# Side-chain changes in an antibody Fv against a pyralid odorant binding protein

The binder covers a mostly helical surface of putative odorant binding protein 6 from Pyralidae, where aromatic and aliphatic side chains lie among polar ones and short loops line the edges. All structures here are models, so each effect on binding is a prediction, not a measurement.

Target sequence: MTTYLLVFVKIFLIQARTPEEIKGWFMQQGLACNNEYPITPEQMKMLQRHKIPDSENVKCLLACVFKKAQWLTDTGSFDIEKAKAISNEEFANSPEKKENAAKLFEECKSVNDKPVADGTKGCDRSYLATHCLVDNAPKFGFDLKHIHH

Starting Fv: VH: QVQLVQSGAEVKKPGASVKVSCKASGYTSKNLIMSWVRQAPGQGIEWMGWIIAYFGFANYAQKVQGRVTMTTDRSTSTAYMDLRSLRSDDTAVYYCARRPPLYSSKSSEDRRAGVWGQGTTVTVSS VL: DVVMTQSPLSLPVTLGQPASISCRSSQSLRFFFGETDLNWFQQRPGQSPRRLIYKVSNRDSGVPDRFSGSGSGTDFTLKISRVEAEDVGFYYCMQFFFMHETFGGGTKVEIK

Numbering is sequential along each chain. Each round is compared with the parent sequence, the best design up to that point.

## CDR-H2 and the surface from target L31 to M44

Round 1 combines heavy-chain I52->K with light-chain L29->Y. The isoleucine rests against target L31, while the leucine has no lasting contact. The pair is expected to hurt binding badly, and the complex can no longer be modeled reliably. A charge beside a hydrophobic leucine is a plausible cause, though the tyrosine may contribute.

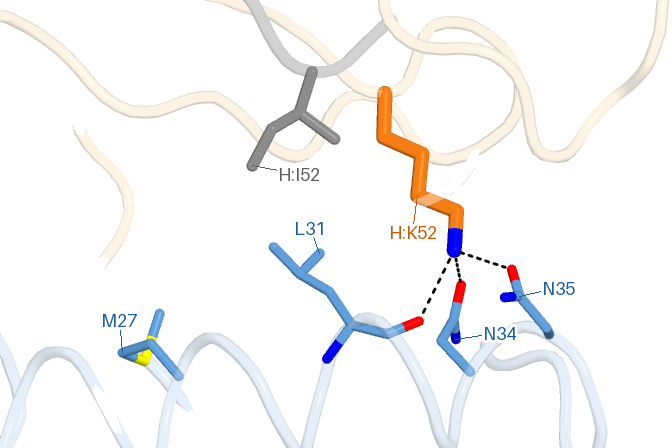
Heavy-chain I52->K near target M27, L31, N34 and N35, with the old side chain gray, the new one orange and target residues blue. Dashes in these pictures mark polar contacts in a single prediction; the text follows the consensus of the predictions, so the two can differ.

Round 2 makes heavy-chain Y54->L alone, replacing a ring that lies against target P41. This is expected to hurt, and the binder's placement becomes uncertain. Aromatic faces pair well with proline rings, an interaction that leucine probably cannot reproduce.

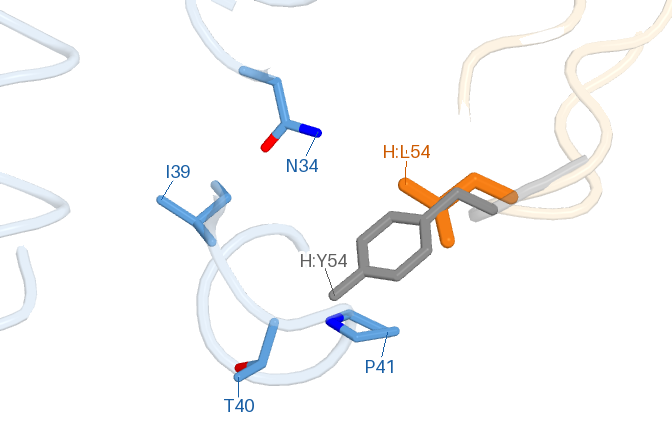
Heavy-chain Y54->L with target N34, I39, T40 and P41.

In round 3, heavy-chain Y54->I/F55->L replaces both that tyrosine and the phenylalanine that contacts target L31, N34, P41 and M44. Losing the two rings is expected to hurt, again leaving no dependable model. Both replacements are hydrophobic, which suggests that shape matters here as well as greasiness.

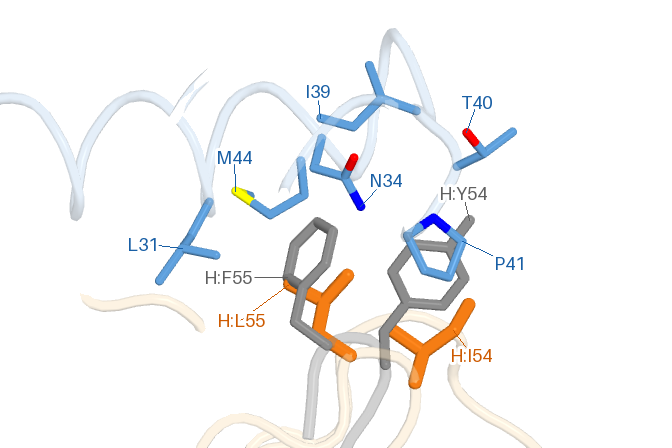
Heavy-chain Y54->I/F55->L with target L31, N34, I39, T40, P41 and M44.

## The loops facing target W25, N35 and their neighbors

Round 4 tests heavy-chain S29->F, where the serine hydrogen bonds to target N35. No appreciable effect is expected, and the parent sequence stays. The phenylalanine finds no stable partner, and heavy-chain N31 loses its bond to the target L31 backbone and its packing against N35. These polar contacts appear to be dispensable.

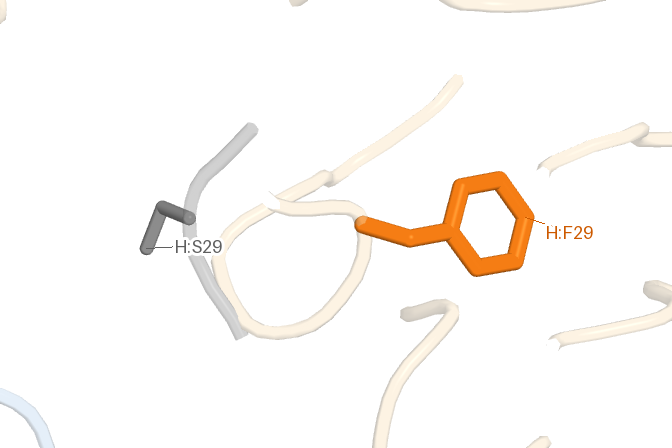
Heavy-chain S29->F, with the old binder laid onto the new pose and no target residue near enough to draw.

Round 5 pairs heavy-chain L102->I with light-chain F32->L. The original residues touch target Q28 and target W25 and F26, respectively. Predicted binding is about the same, so neither is kept. The isoleucine reaches Q28 and L31, and the new leucine holds W25 while trading F26 for I86. One set of nonpolar contacts seems to substitute for another.

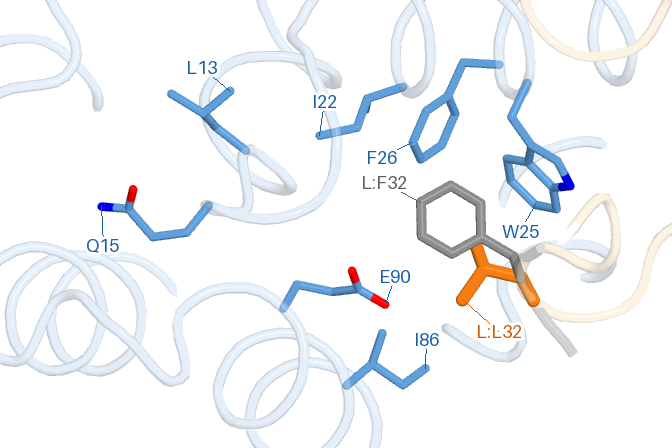
Light-chain F32->L with target L13, Q15, I22, W25, F26, I86 and E90.

Round 6 joins heavy-chain P101->S, at a proline touching target A32, to light-chain F32->Y at the W25 and F26 contact. This is expected to make little difference and is not adopted. The serine has no steady partner, while the tyrosine meets W25 and I86, apparently preserving enough hydrophobic cover.

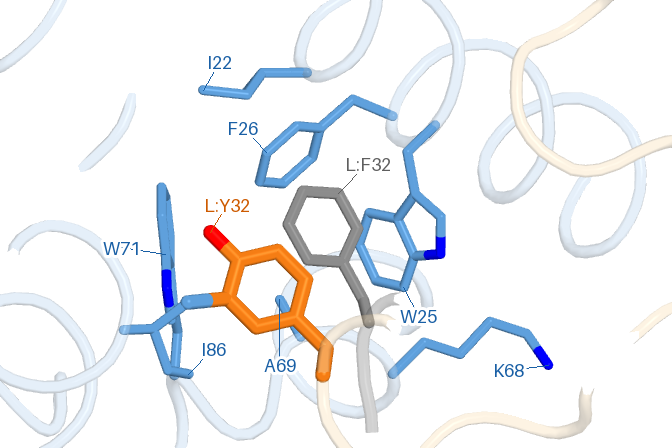
Light-chain F32->Y with target I22, W25, F26, K68, A69, W71 and I86.

Heavy-chain F55->W/F57->P follows in round 7. F55 sits among target L31, N34, P41 and M44, whereas F57 only brushes Q48. These changes are expected to hurt severely, and they yield no trustworthy complex. Tryptophan may be too large for the site, or proline may distort the loop.

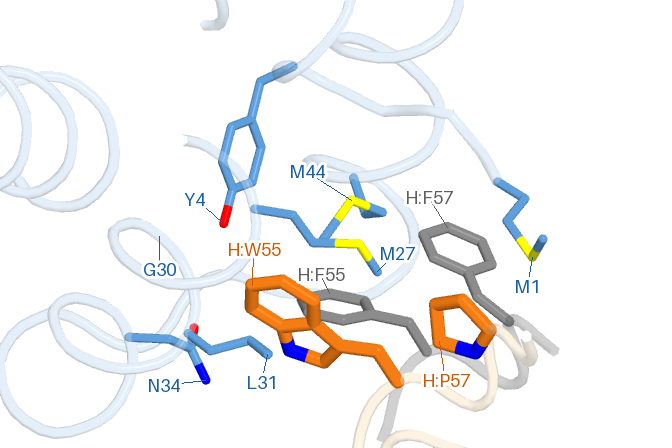
Heavy-chain F55->W/F57->P with target M1, Y4, M27, G30, L31, N34 and M44.

Round 8 makes the single change light-chain F32->N, removing the ring from target W25 and F26. It is expected to hurt, and the binding mode becomes unclear. Since leucine and tyrosine are tolerated here in paired changes, the likely problem is a small polar amide facing an aromatic patch.

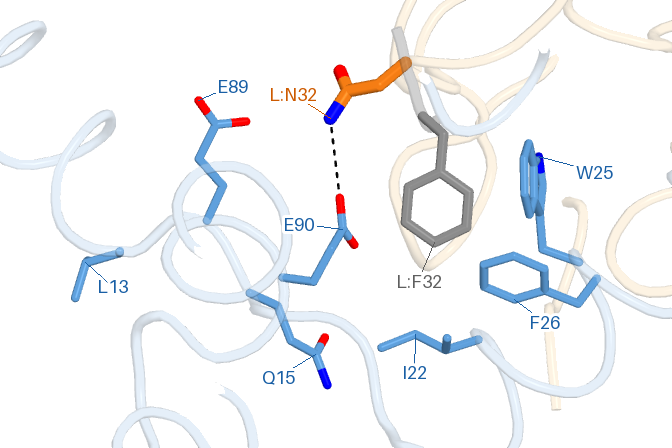
Light-chain F32->N with target L13, Q15, I22, W25, F26, E89 and E90.

Round 9 combines heavy-chain K30->R with light-chain F31->M. The lysine has no consistent contact, and the phenylalanine lies against target R17, E21 and W25. Together they are expected to help, and both enter the parent sequence. The arginine hydrogen bonds to the backbone of target N34 and N35 and touches P38, while the methionine only grazes R17. Arginine's several hydrogen-bond donors could explain the gain, but neither change is tested alone.

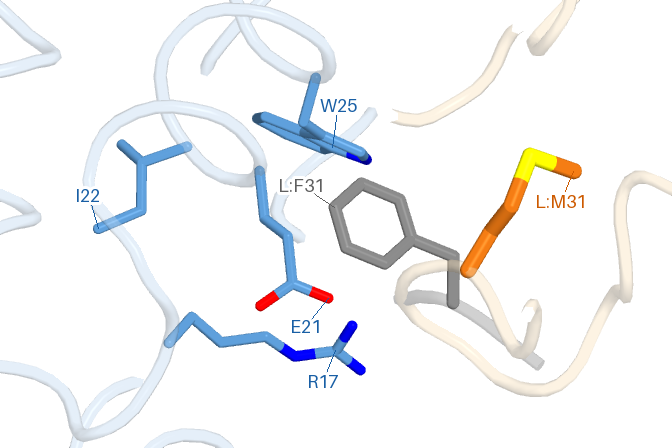
Light-chain F31->M with target R17, E21, I22 and W25.

## The CDR3 loops and heavy-chain position 57

Round 10 makes heavy-chain P101->V/K106->R and light-chain F98->A. In the current parent sequence, P101 skims target Q28, K106 makes no regular contact, and F98 touches E21. The combination is expected to help and is carried forward. The valine meets target L31 and A32, while the arginine remains unengaged. The alanine contacts E21, G24 and W25, and its backbone hydrogen bonds to Q28. Light-chain Q27 and S28 also gain bonds to target E21 and R17, respectively. A smaller side chain may let CDR-L3 approach the helix more closely, although the valine could matter as much.

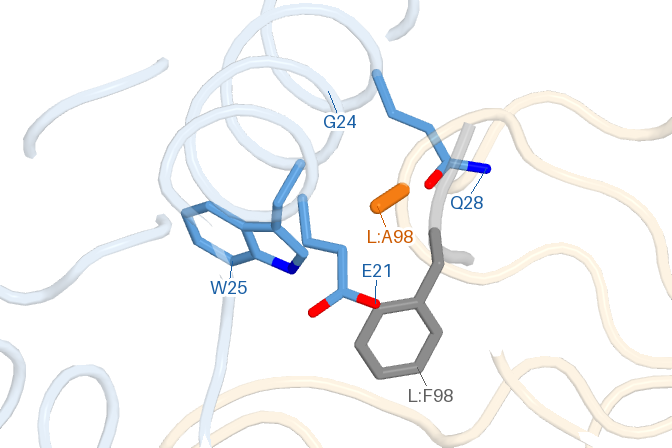
Light-chain F98->A with target E21, G24, W25 and Q28, the old binder laid onto the new pose.

Round 11 tests heavy-chain F57->L alone, at a ring that now lies against target M44, K45 and Q48. This change is expected to help, and it joins the parent sequence. The leucine makes only glancing contact with M27, M44 and Q48, so local contacts do not explain the gain. Across the interface, light-chain M31 settles against target R17 and light-chain F32 gains a backbone bond to E90, hinting that the whole Fv seats better.

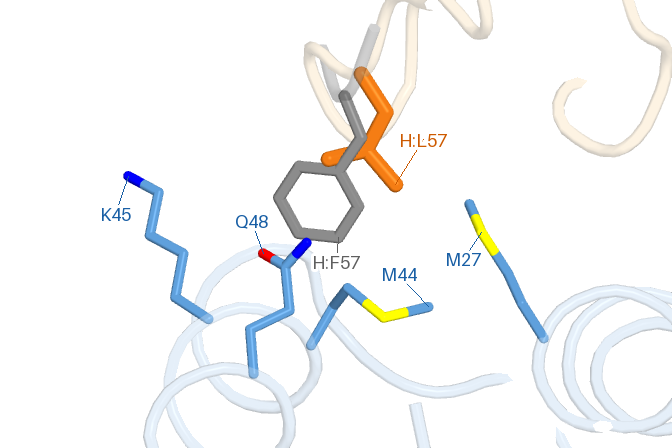
Heavy-chain F57->L with target M27, M44, K45 and Q48.

Round 12 brings heavy-chain L57->K/V101->T/S104->Q together with light-chain F97->I. L57 lightly touches target M27, M44 and Q48, and S104 has no fixed partner. V101 contacts Q28 and L31, with a backbone bond to Q28, while F97 lies against R17 and E21. The set is expected to hurt greatly. The binder shifts, the glutamine stays unengaged, and the other new side chains make only marginal contacts. Light-chain S28 loses its bond to target R17, and light-chain R30 comes close to that same arginine. Lost packing and like-charge repulsion probably both contribute.

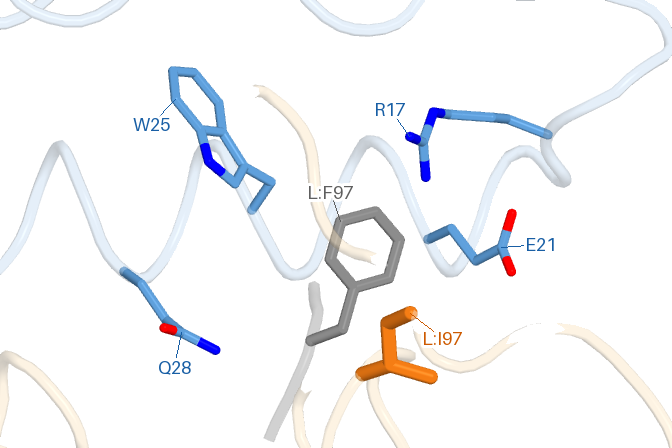
Light-chain F97->I with target R17, E21, W25 and Q28.

In round 13 the changes are heavy-chain F55->E/L57->V/L102->G. F55 contacts target L31, N34, I39, P41 and M44, L57 keeps its light contacts, and L102 touches Q28 and A32. They are expected to hurt heavily, and no credible arrangement emerges. A carboxylate in a largely nonpolar site is an obvious suspect, though glycine also removes packing and may loosen CDR-H3.

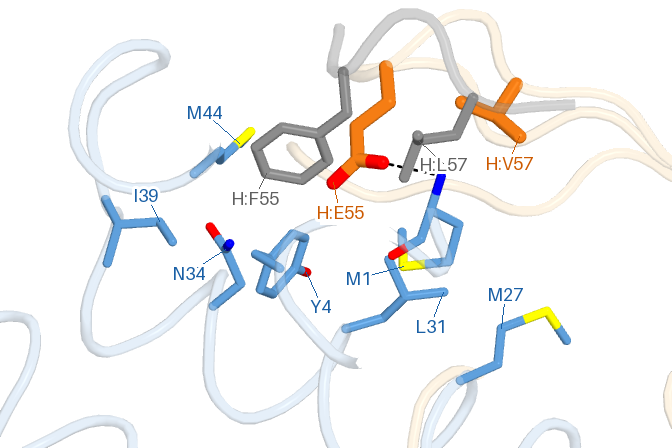
Heavy-chain F55->E/L57->V with target M1, Y4, M27, L31, N34, I39 and M44.

## CDR-L1 near target I86, with changes in other loops

Round 14 combines heavy-chain L57->Y/V101->W with light-chain F33->Y. L57 skirts target M27, M44 and Q48, V101 engages Q28 and L31, and F33 rests against I86 and E89. This is expected to hurt by a wide margin. Y57 reaches M27 and Q48, and Y33 contacts W25, A69, Q70 and I86 and bonds to the A69 backbone. However, W101 only brushes Q28 and A32, the binder moves, and light-chain S28 and M31 lose target R17. The added bulk may displace the Fv, outweighing the local gains.

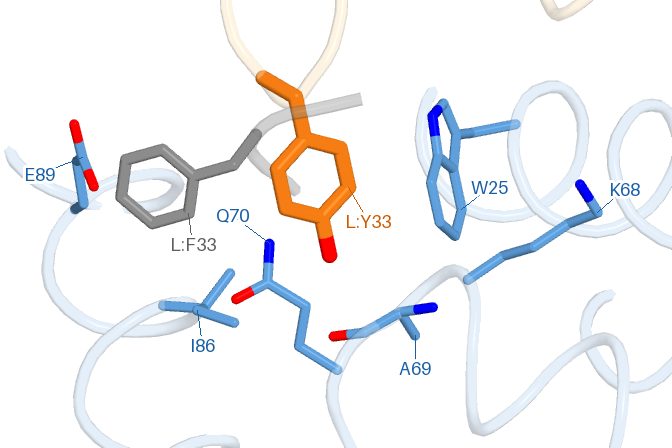
Light-chain F33->Y with target W25, K68, A69, Q70, I86 and E89.

Round 15 makes heavy-chain I52->F and light-chain F32->M/F97->L. I52 touches target L31, and F97 touches R17 and E21. F32 now contacts W25, F26, A69, W71 and I86, with backbone bonds to Q70 and E90. The trio is expected to hurt. F52 retains L31, but L97 keeps only E21, and M32 meets R17, W25 and E90 without the backbone bonds. Light-chain S28 and M31 again lose R17. Weaker light-chain anchoring is a reasonable explanation, though no single change can be blamed.

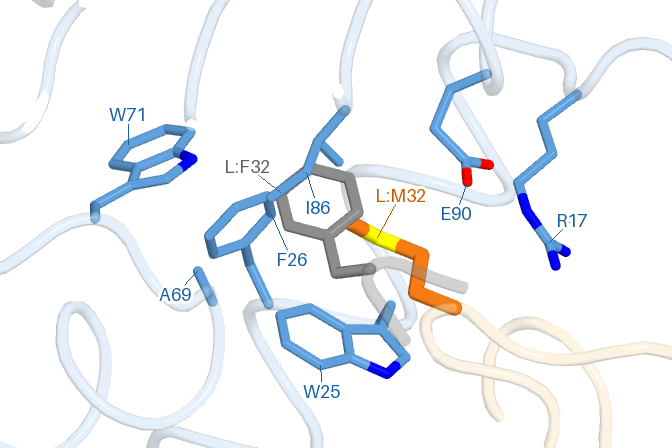
Light-chain F32->M with target R17, W25, F26, A69, W71, I86 and E90.

Round 16 joins heavy-chain I33->L to light-chain F33->G/L38->F/M99->L. I33 and L38 have no persistent target contact, F33 touches target I86 and E89, and M99 lies along G24, M27, Q28 and L31. The group is expected to help and is retained. L33 and F38 still make no steady contact, G33 grazes Q70, and L99 keeps G24, M27 and Q28. Heavy-chain Y54 gains a bond to the target I39 backbone and heavy-chain L57 settles against M27 and L31, while heavy-chain N31 loses its bonds to N34 and N35. The benefit may be indirect, arising from adjusted loop conformations.

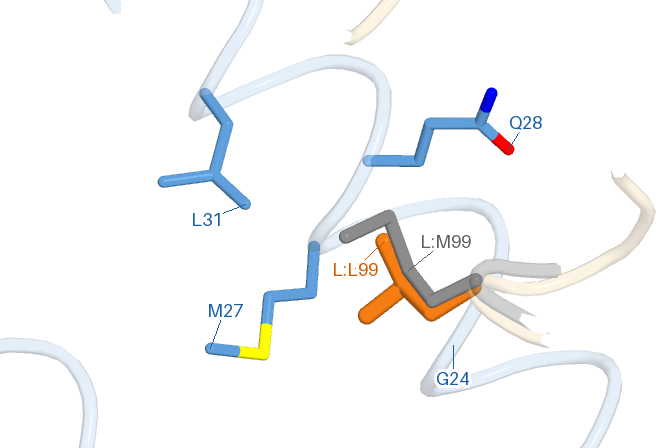
Light-chain M99->L with target G24, M27, Q28 and L31.

## The resulting design

The best design overall carries heavy-chain K30->R/I33->L/F57->L/P101->V/K106->R and light-chain F31->M/F33->G/L38->F/F98->A/M99->L. It is expected to bind far better than the starting Fv, and its interface is modeled with confidence.

Final Fv: VH: QVQLVQSGAEVKKPGASVKVSCKASGYTSRNLLMSWVRQAPGQGIEWMGWIIAYFGLANYAQKVQGRVTMTTDRSTSTAYMDLRSLRSDDTAVYYCARRPVLYSSRSSEDRRAGVWGQGTTVTVSS VL: DVVMTQSPLSLPVTLGQPASISCRSSQSLRMFGGETDFNWFQQRPGQSPRRLIYKVSNRDSGVPDRFSGSGSGTDFTLKISRVEAEDVGFYYCMQFFALHETFGGGTKVEIK

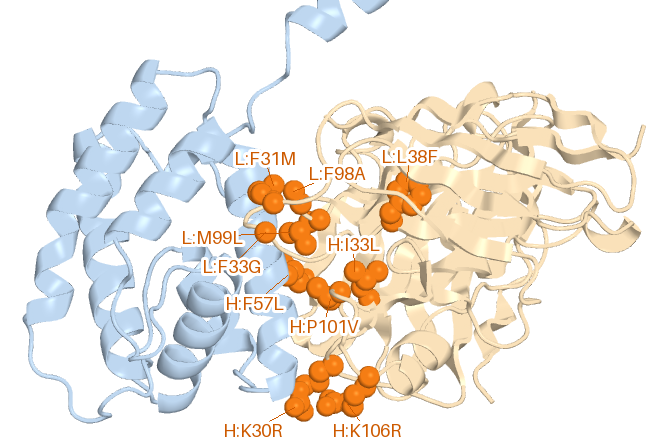
The whole final complex, with the target pale blue, the binder pale orange and the side chains that differ from the start as orange spheres.

## What this target wants from a binder

The predictions favor hydrophobic cover of two patches. Against target L31, I39, P41 and M44, they favor heavy-chain Y54 and F55, supported by I52 and L57. Against target W25, F26 and I86, they favor a large hydrophobic side chain at light-chain position 32, with phenylalanine in the best design.

Along the helix between these patches, the favored designs use compact nonpolar residues: heavy-chain V101 and L102, and light-chain A98 and L99. Target R17 and E21 are held by hydrogen bonds from CDR-L1 and by light-chain M31 and F97, with heavy-chain R30 beside target P38 at the opposite edge. Several of these preferences rest on grouped changes and remain tentative.

The predictions argue most directly against leucine at heavy-chain position 54 and asparagine at light-chain position 32. Grouped changes also caution against charges at heavy-chain positions 52, 55 and 57, tryptophan at heavy-chain 55 or 101, and replacing light-chain F97. Extra local contacts are not favored when they come with a shift that pulls CDR-L1 residues away from target R17.